Reshaping a minibinder against a Rubrobacter lytic transglycosylase domain

Begin with a valine. It sits in a helix of our target, a lytic transglycosylase domain-containing protein from Rubrobacter, and side chains from the third and fourth helices of an 85-residue minibinder gather around it. Every structure and every effect described here comes from a model's prediction of the interface, with nothing measured.

Here is the target: MSRKDFLKLGAAGVAGAILFAGAGRALARPRGSSLMEEFRAAARQYNVPVELLMAMGWVNTRWEMPPPHVSEYEPGNLHGTGIYGIMALVQNPSADTLGEASRLTGIPEETLKRDRAANIMGGAALLARARAAKHTPEPTPQARALSAVEGGPAYDAIAGVGGGELYRQQVADALRSGVSATTLAGERLTLPSQAGVL

And here is the starting binder: MDLEKMSVDELKEALKETYEEKSGNTAPKNLKDLGEAIYEHFAKSGNFSEQQSESAKGALKKNYEDDEDFKETLIWFIKLLKKIN

Backbone model:
Amino acid sequence: MSRKDFLKLGAAGVAGAILFAGAGRALARPRGSSLMEEFRAAARQYNVPVELLMAMGWVNTRWEMPPPHVSEYEPGNLHGTGIYGIMALVQNPSADTLGEASRLTGIPEETLKRDRAANIMGGAALLARARAAKHTPEPTPQARALSAVEGGPAYDAIAGVGGGELYRQQVADALRSGVSATTLAGERLTLPSQAGVL
Amino acid sequence: MDLEKMSVDELKEALKETYEEKSGNTAPKNLKDLGEAIYEHFAKSGNFSEQQSESAKGALKKNYEDDEDFKETLIWFIKLLKKIN
Repeated sequence: MSRKDFLKLGAAGVAGAILFAGAGRALARPRGSSLMEEFRAAARQYNVPVELLMAMGWVNTRWEMPPPHVSEYEPGNLHGTGIYGIMALVQNPSADTLGEASRLTGIPEETLKRDRAANIMGGAALLARARAAKHTPEPTPQARALSAVEGGPAYDAIAGVGGGELYRQQVADALRSGVSATTLAGERLTLPSQAGVL
Repeated sequence: MDLEKMSVDELKEALKETYEEKSGNTAPKNLKDLGEAIYEHFAKSGNFSEQQSESAKGALKKNYEDDEDFKETLIWFIKLLKKIN
């Protein structure tokens, strides 16, 4: 056993190189990166607003990463939807944004389904491609997030992941109001209200 | 409660107990009905995201070939229910 999922055993509090993957004390963090770091990394990698990724993740799963089997696509099961992870990557007869994300990121589909950081990278890649296809220069990161809210290229891109007008409105509401919450794993996140930018 | 060390049968009972504790209702005997009860009591009242609501309706009805996948699903729902207030 790895020192096991440190989230389930509580923080070990032990500074061991093995527990911190890679090298030394600076990597003494719990296995995996924090959710906030994963959002920021994906936003930087694909040049998309971090606030938009956070709002989408909140609406999709309340910032949780469900195991893939809870929604695994199953023919004949109306509730086996094939919608995976915090970014709601889809693979069913109607859509294949999971496969598209895999091609854009180079990350295998099975990793995208199970690994939270990978799932967020996949969502960011899809959003970036949708923006490039309909690109209109935006002046600020907040303007890019609000462009998604107000029907801009990013907003149109998220419509393709299974959320019609209601989903887009829910994302807009989360951006406008902000969100503070703690995940099942105990990670506290804050998405600041974007209403003050308007 | 160390969910990772529990058997499938122990996790099924833990899920029923958690449902009863959080809902105030008697848990159904079988998992298919339990999944519907979780949906009816918690998802319809807005406690779950749309994706969590869909999984509550379907994930406990599935046949799992791998006990570890089934345990993962059971643990997931136990944790979700315990977080609800």

That valine is the target's Val70, and the binder meets it with Ser55, Ala59, Thr73, Trp76 and Phe77. Nearby, binder Glu72 and Lys83 form salt bridges with target Arg114 and Glu64, respectively. Each variant is made from the best design so far, the incumbent, and compared with it. Mutations always refer to the binder.

1. F48H/Y64H/E72D scores far below the starting design. Beforehand, binder loop residues Phe48 and Tyr64 only graze target Arg62 and His69, while Glu72, in helix 4, rests against target Pro67 and pairs with Arg114. The model cannot place the mutated binder reliably, so we have no new contacts to read and cannot divide the blame. The starting design stays.

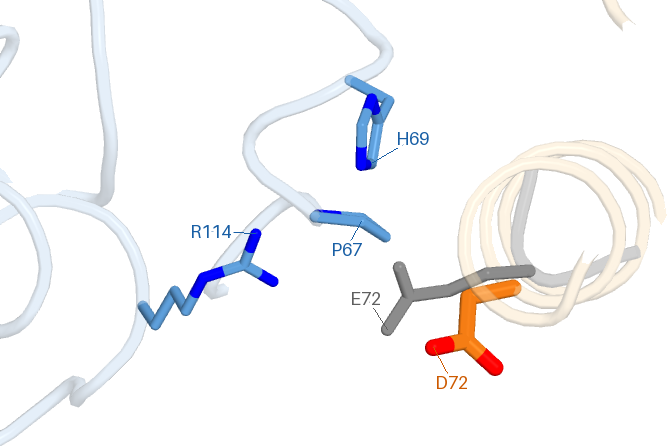
E72D near target Pro67, His69 and Arg114, with the old side chain gray, the new one orange and the target's residues blue. Throughout, dashed lines are the polar contacts of just the one model drawn; some don't hold up in repeat predictions, and the text doesn't count them.

2. With A43S/G46E/K62R, predicted binding is improved. Position 43, in helix 2, makes no lasting contact either way. Loop residue Glu46 gains a backbone hydrogen bond to target Arg62. In another loop, the binder's new Arg62 keeps the lysine's hydrogen bond to the backbone of target His69, adds another to the backbone of target Glu72, and forms a salt bridge with Glu74. Binder Lys61 also settles against target Asn77. Arginine's broad, charged tip suits this cluster of acceptors, although no mutation is isolated here. All three carry forward.

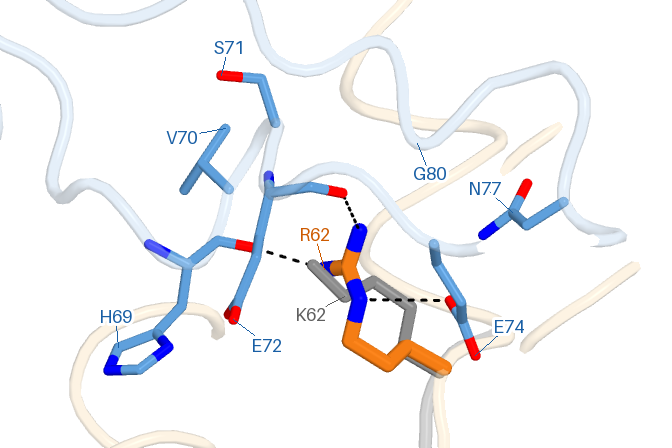
K62R with target His69, Glu72, Glu74 and Asn77.

3. Predicted binding is sharply reduced by E46Y/W76M. In the incumbent, binder Glu46 bonds through its backbone, while Trp76, in helix 4, spreads across the target from Glu64 to Pro67 and also reaches Val70 and Leu184. The variant has no dependable placement. A slim, flexible methionine plausibly cannot replace that broad ring, but the tyrosine may share responsibility. Neither is kept.

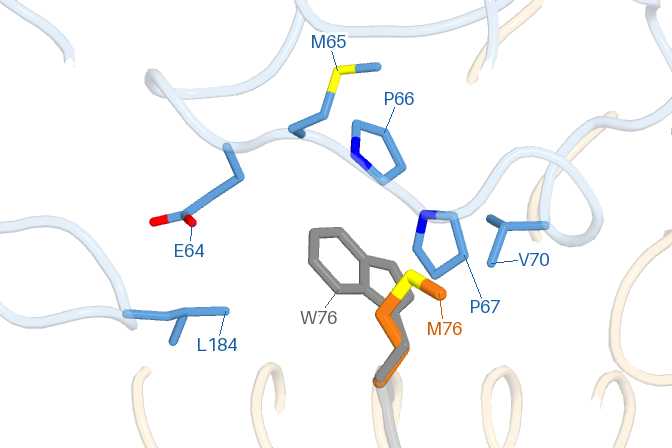
W76M, with the variant laid onto the earlier design's pose, beside target Glu64 through Pro67, Val70 and Leu184.

4. E72K scores below the incumbent. The binder's glutamate lies against target Pro67 and bridges to Arg114, whereas lysine only brushes the proline and loses the bridge. Putting a positive charge near an arginine probably forfeits a useful attraction, and the glutamate stays.

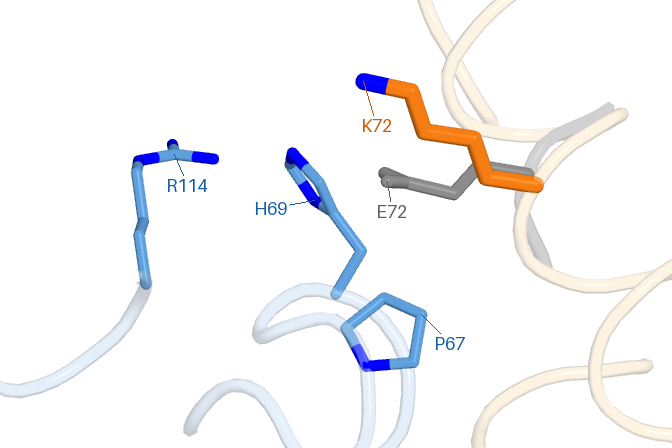
E72K beside target Pro67, His69 and Arg114.

5. Q52L scores above the incumbent. In binder helix 3, glutamine both touches target Thr61 and hydrogen-bonds to its backbone, and leucine keeps only the packing. Next door, binder Gln51 picks up contact with target Asn60 and a hydrogen bond to the backbone of Gly85. Binder Arg62 now leans on target Glu72, while Lys79 leaves target Leu184. A nonpolar surface against the threonine seems worth more than the lost hydrogen bond, perhaps because a polar group must shed water to bind. Leu52 carries forward.

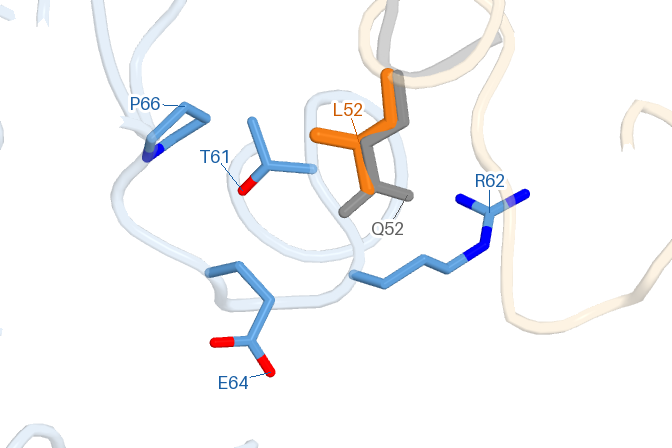
Q52L among target Thr61, Arg62, Glu64 and Pro66.

6. For N47E/L52W/E72Y, predicted binding is greatly reduced. The mutations replace binder loop residue Asn47, which skims target Arg62, along with Leu52 against target Thr61 and the glutamate paired with target Arg114. No trustworthy complex emerges. Tryptophan may be too bulky, and tyrosine lacks the charge for a salt bridge, but we cannot separate these effects. The incumbent holds.

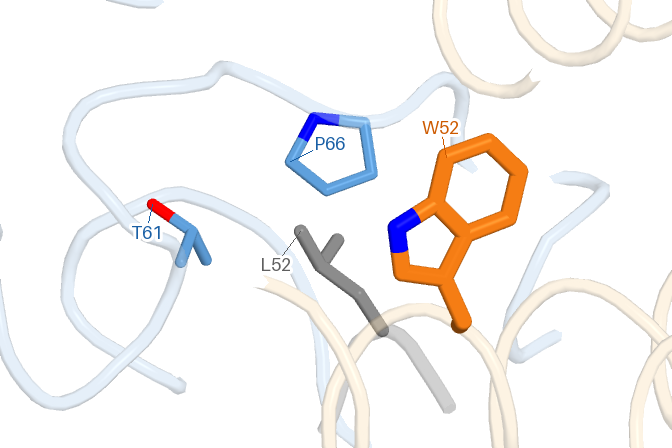
L52W beside target Thr61 and Pro66.

7. E54Q/R62D scores below the incumbent. In helix 3, Gln54 preserves the glutamate's hydrogen bond to target His79. Asp62, however, holds none of the arginine's contacts with target His69, Glu72 and Glu74. The binder shifts: its Lys61 takes over the pairing with Glu74, Leu52 reaches target Pro66, Asn47 replaces Glu46 in bonding to target Arg62, and Gly58 loses its backbone bond to target Asn77. A short acid facing an acidic patch is the likelier cause, though it is not tested alone. Both mutations are dropped.

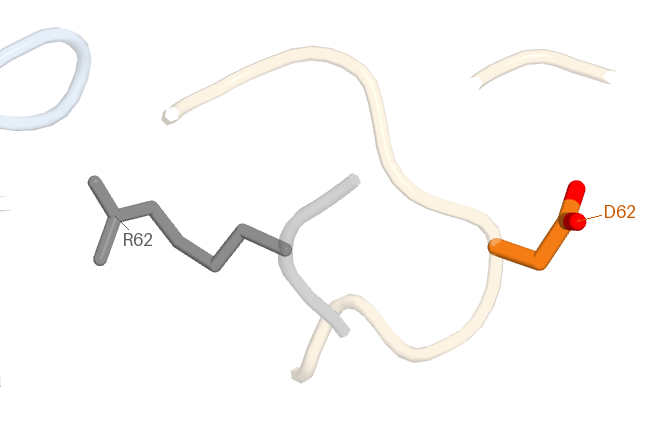
R62D, with the old binder laid onto the new pose and no target residue close enough to draw.

8. T73V leaves predicted binding essentially unchanged. In helix 4 of the incumbent, threonine sits at the fringe of target His69 and Val70. Valine, similar in shape but wholly nonpolar, fits against both, and binder Arg62 draws closer to target Glu74. The added contact brings no clear gain, so Thr73 stays.

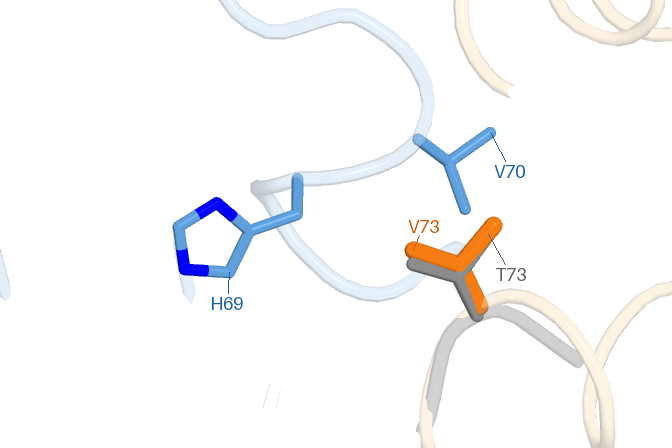
T73V next to target His69 and Val70.

9. The variant E46D/Q51R/R62I scores far below the incumbent. Asp46 loses the backbone bond to target Arg62. In helix 3, Arg51 hydrogen-bonds to target Asn60, replacing glutamine's packing with Asn60 and Ile83 and its bond to Gly85. Ile62, unable to offer charge or side-chain hydrogen bonds, merely grazes target His69, Glu74 and Asn77. Even binder Trp76 slips from target Glu64, Met65 and Leu184. The losses are too widespread to assign to one mutation, and none is kept.

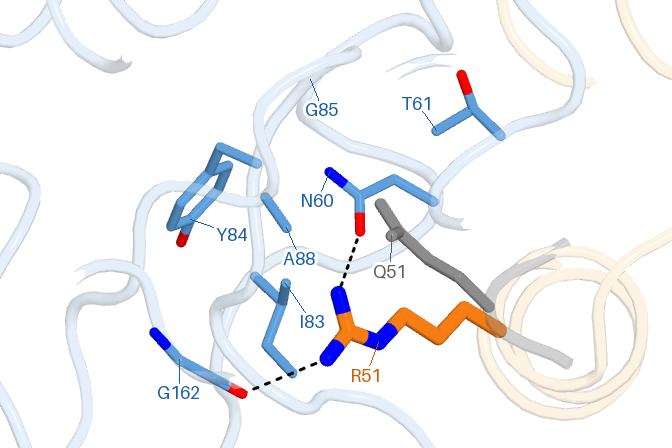
Q51R among target Asn60, Thr61, Ile83 and Gly85.

10. Predicted binding is about the same with E65T. Neither side chain at this binder loop position engages the target steadily, which probably explains the indifference. Elsewhere, binder Lys79 regains target Leu184 and binder Arg62 eases off target Glu72. The incumbent remains.

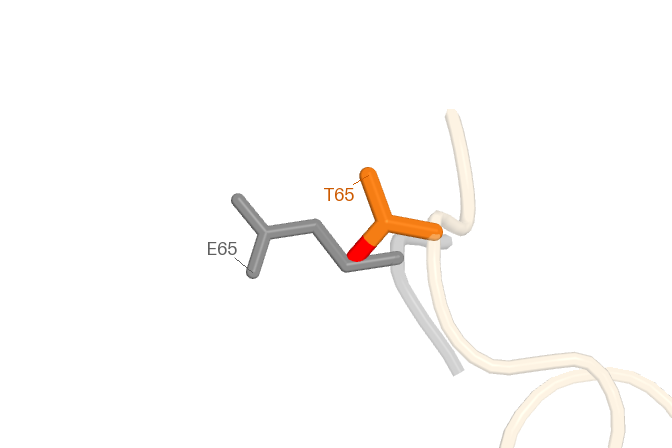
E65T, with no target residue near enough to draw.

11. E72D, now on its own, scores far below the incumbent. Aspartate keeps the charge but is one methylene shorter, and it holds neither target Pro67 nor Arg114. The backbone bond to target Arg62 also passes from binder Glu46 to Phe48. Reach apparently matters as well as charge, though the contacts do not explain why aspartate fares worse than lysine did. The binder keeps Glu72.

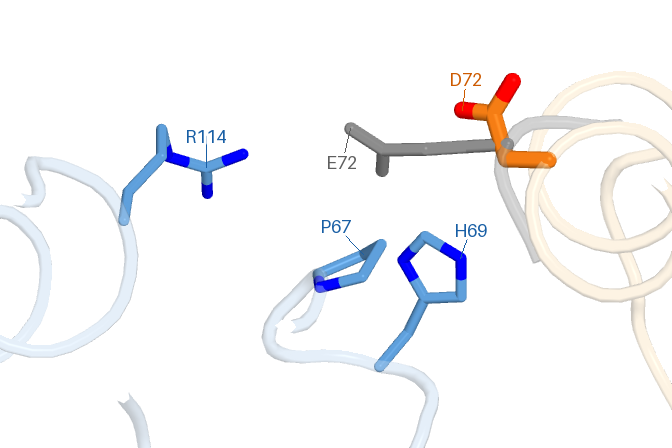
E72D alone, with target Pro67, His69 and Arg114.

12. Under Q51I/T73V, predicted binding is improved. Ile51 stays against target Asn60, giving up glutamine's contact with Ile83 and its hydrogen bond to Gly85. Val73 again fits against target His69 and Val70. Binder Glu54 adds packing with target His79, and binder Arg62 moves its packing from target Glu72 to Glu74. Since T73V alone made no clear difference to this same incumbent, isoleucine is the likely source of the gain, possibly with help from the valine. Once more, a nonpolar side chain seems to suit this edge of helix 3. Both carry forward.

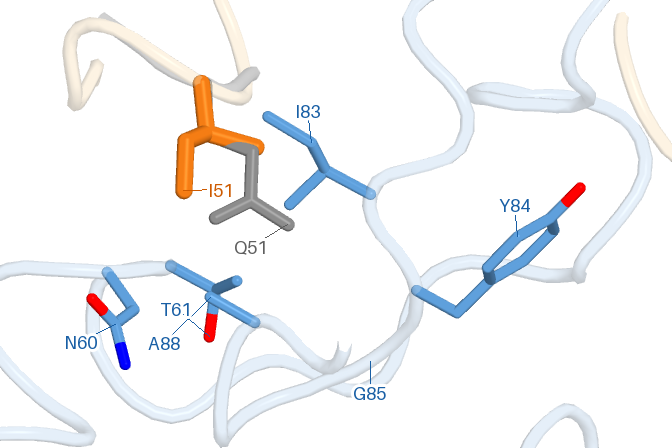
Q51I among target Asn60, Thr61, Ile83 and Gly85.

13. With E72L, predicted binding is reduced. Leucine cannot pair with target Arg114 and makes only glancing contact with Pro67, and the binder shifts on the target. A hydrophobic side chain appears to be no substitute for the salt bridge, so glutamate is retained.

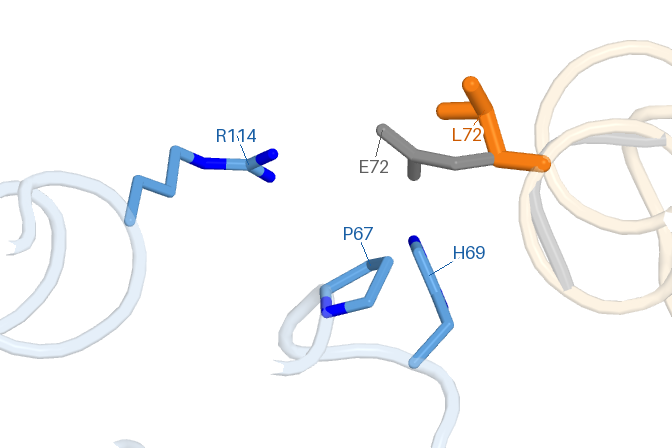
E72L near target Pro67, His69 and Arg114.

14. L52I scores level with the incumbent. Isoleucine lies against target Thr61 just as leucine does. Binder Glu54 loses its packing with target His79, and Trp76 loses target Glu64 and Met65, without evident cost. Either aliphatic shape seems acceptable here, and Leu52 stays.

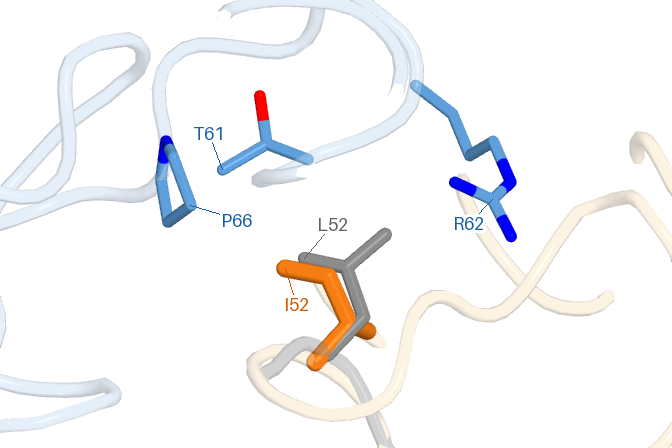
L52I beside target Thr61, Arg62 and Pro66.

15. I51V scores below the incumbent. Where isoleucine presses against target Asn60, valine, one carbon smaller, only skims Asn60 and Ile83. Binder Glu54 also loses its packing with target His79. Being nonpolar is apparently insufficient unless the side chain spans the gap, and Ile51 is kept.

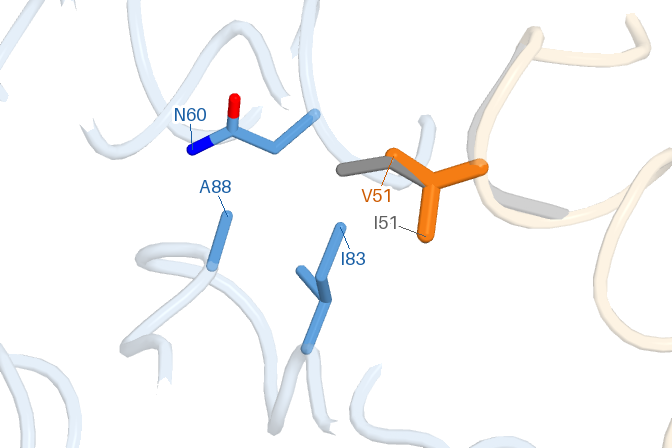
I51V with target Asn60, Ile83 and Ala88.

The best design overall is therefore variant 12, which carries A43S/G46E/Q51I/Q52L/K62R/T73V. Its predicted binding is greatly improved over the start, and its interface is modelled with confidence.

Its sequence is: MDLEKMSVDELKEALKETYEEKSGNTAPKNLKDLGEAIYEHFSKSENFSEILSESAKGALKRNYEDDEDFKEVLIWFIKLLKKIN

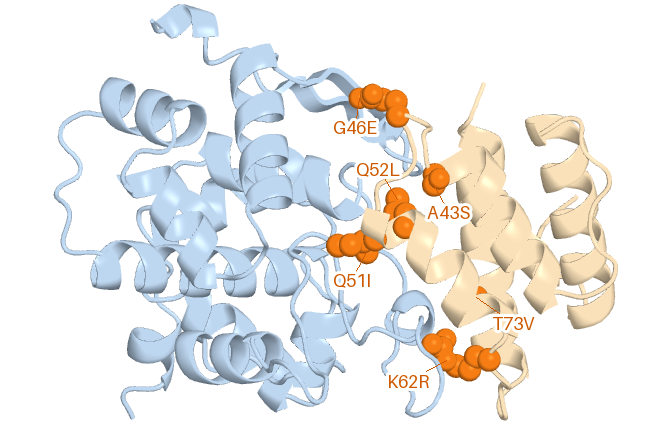
The final complex, with the target pale blue, the binder pale orange and the side chains that differ from the start as orange spheres.

So what does this target want? The predictions favor glutamate at binder position 72, with both the charge and the length to reach target Arg114. They favor aliphatic side chains against target Asn60 and Thr61: isoleucine at binder position 51, and leucine or isoleucine at 52. They also favor arginine at binder position 62, facing the target's backbone and Glu74, and the broad ring of Trp76 over target Pro66, Pro67 and Val70, although both were changed only alongside other mutations. Binder Phe77 against target Val70 and Lys83 paired with target Glu64 persist but go untested, while position 73 accepts threonine or valine and position 65 glutamate or threonine. The predictions argue against shortening, neutralizing or reversing the acid at binder position 72, against shrinking 51 to valine and, more tentatively, against giving up the positive charge at 62 or the aromatic ring at 76.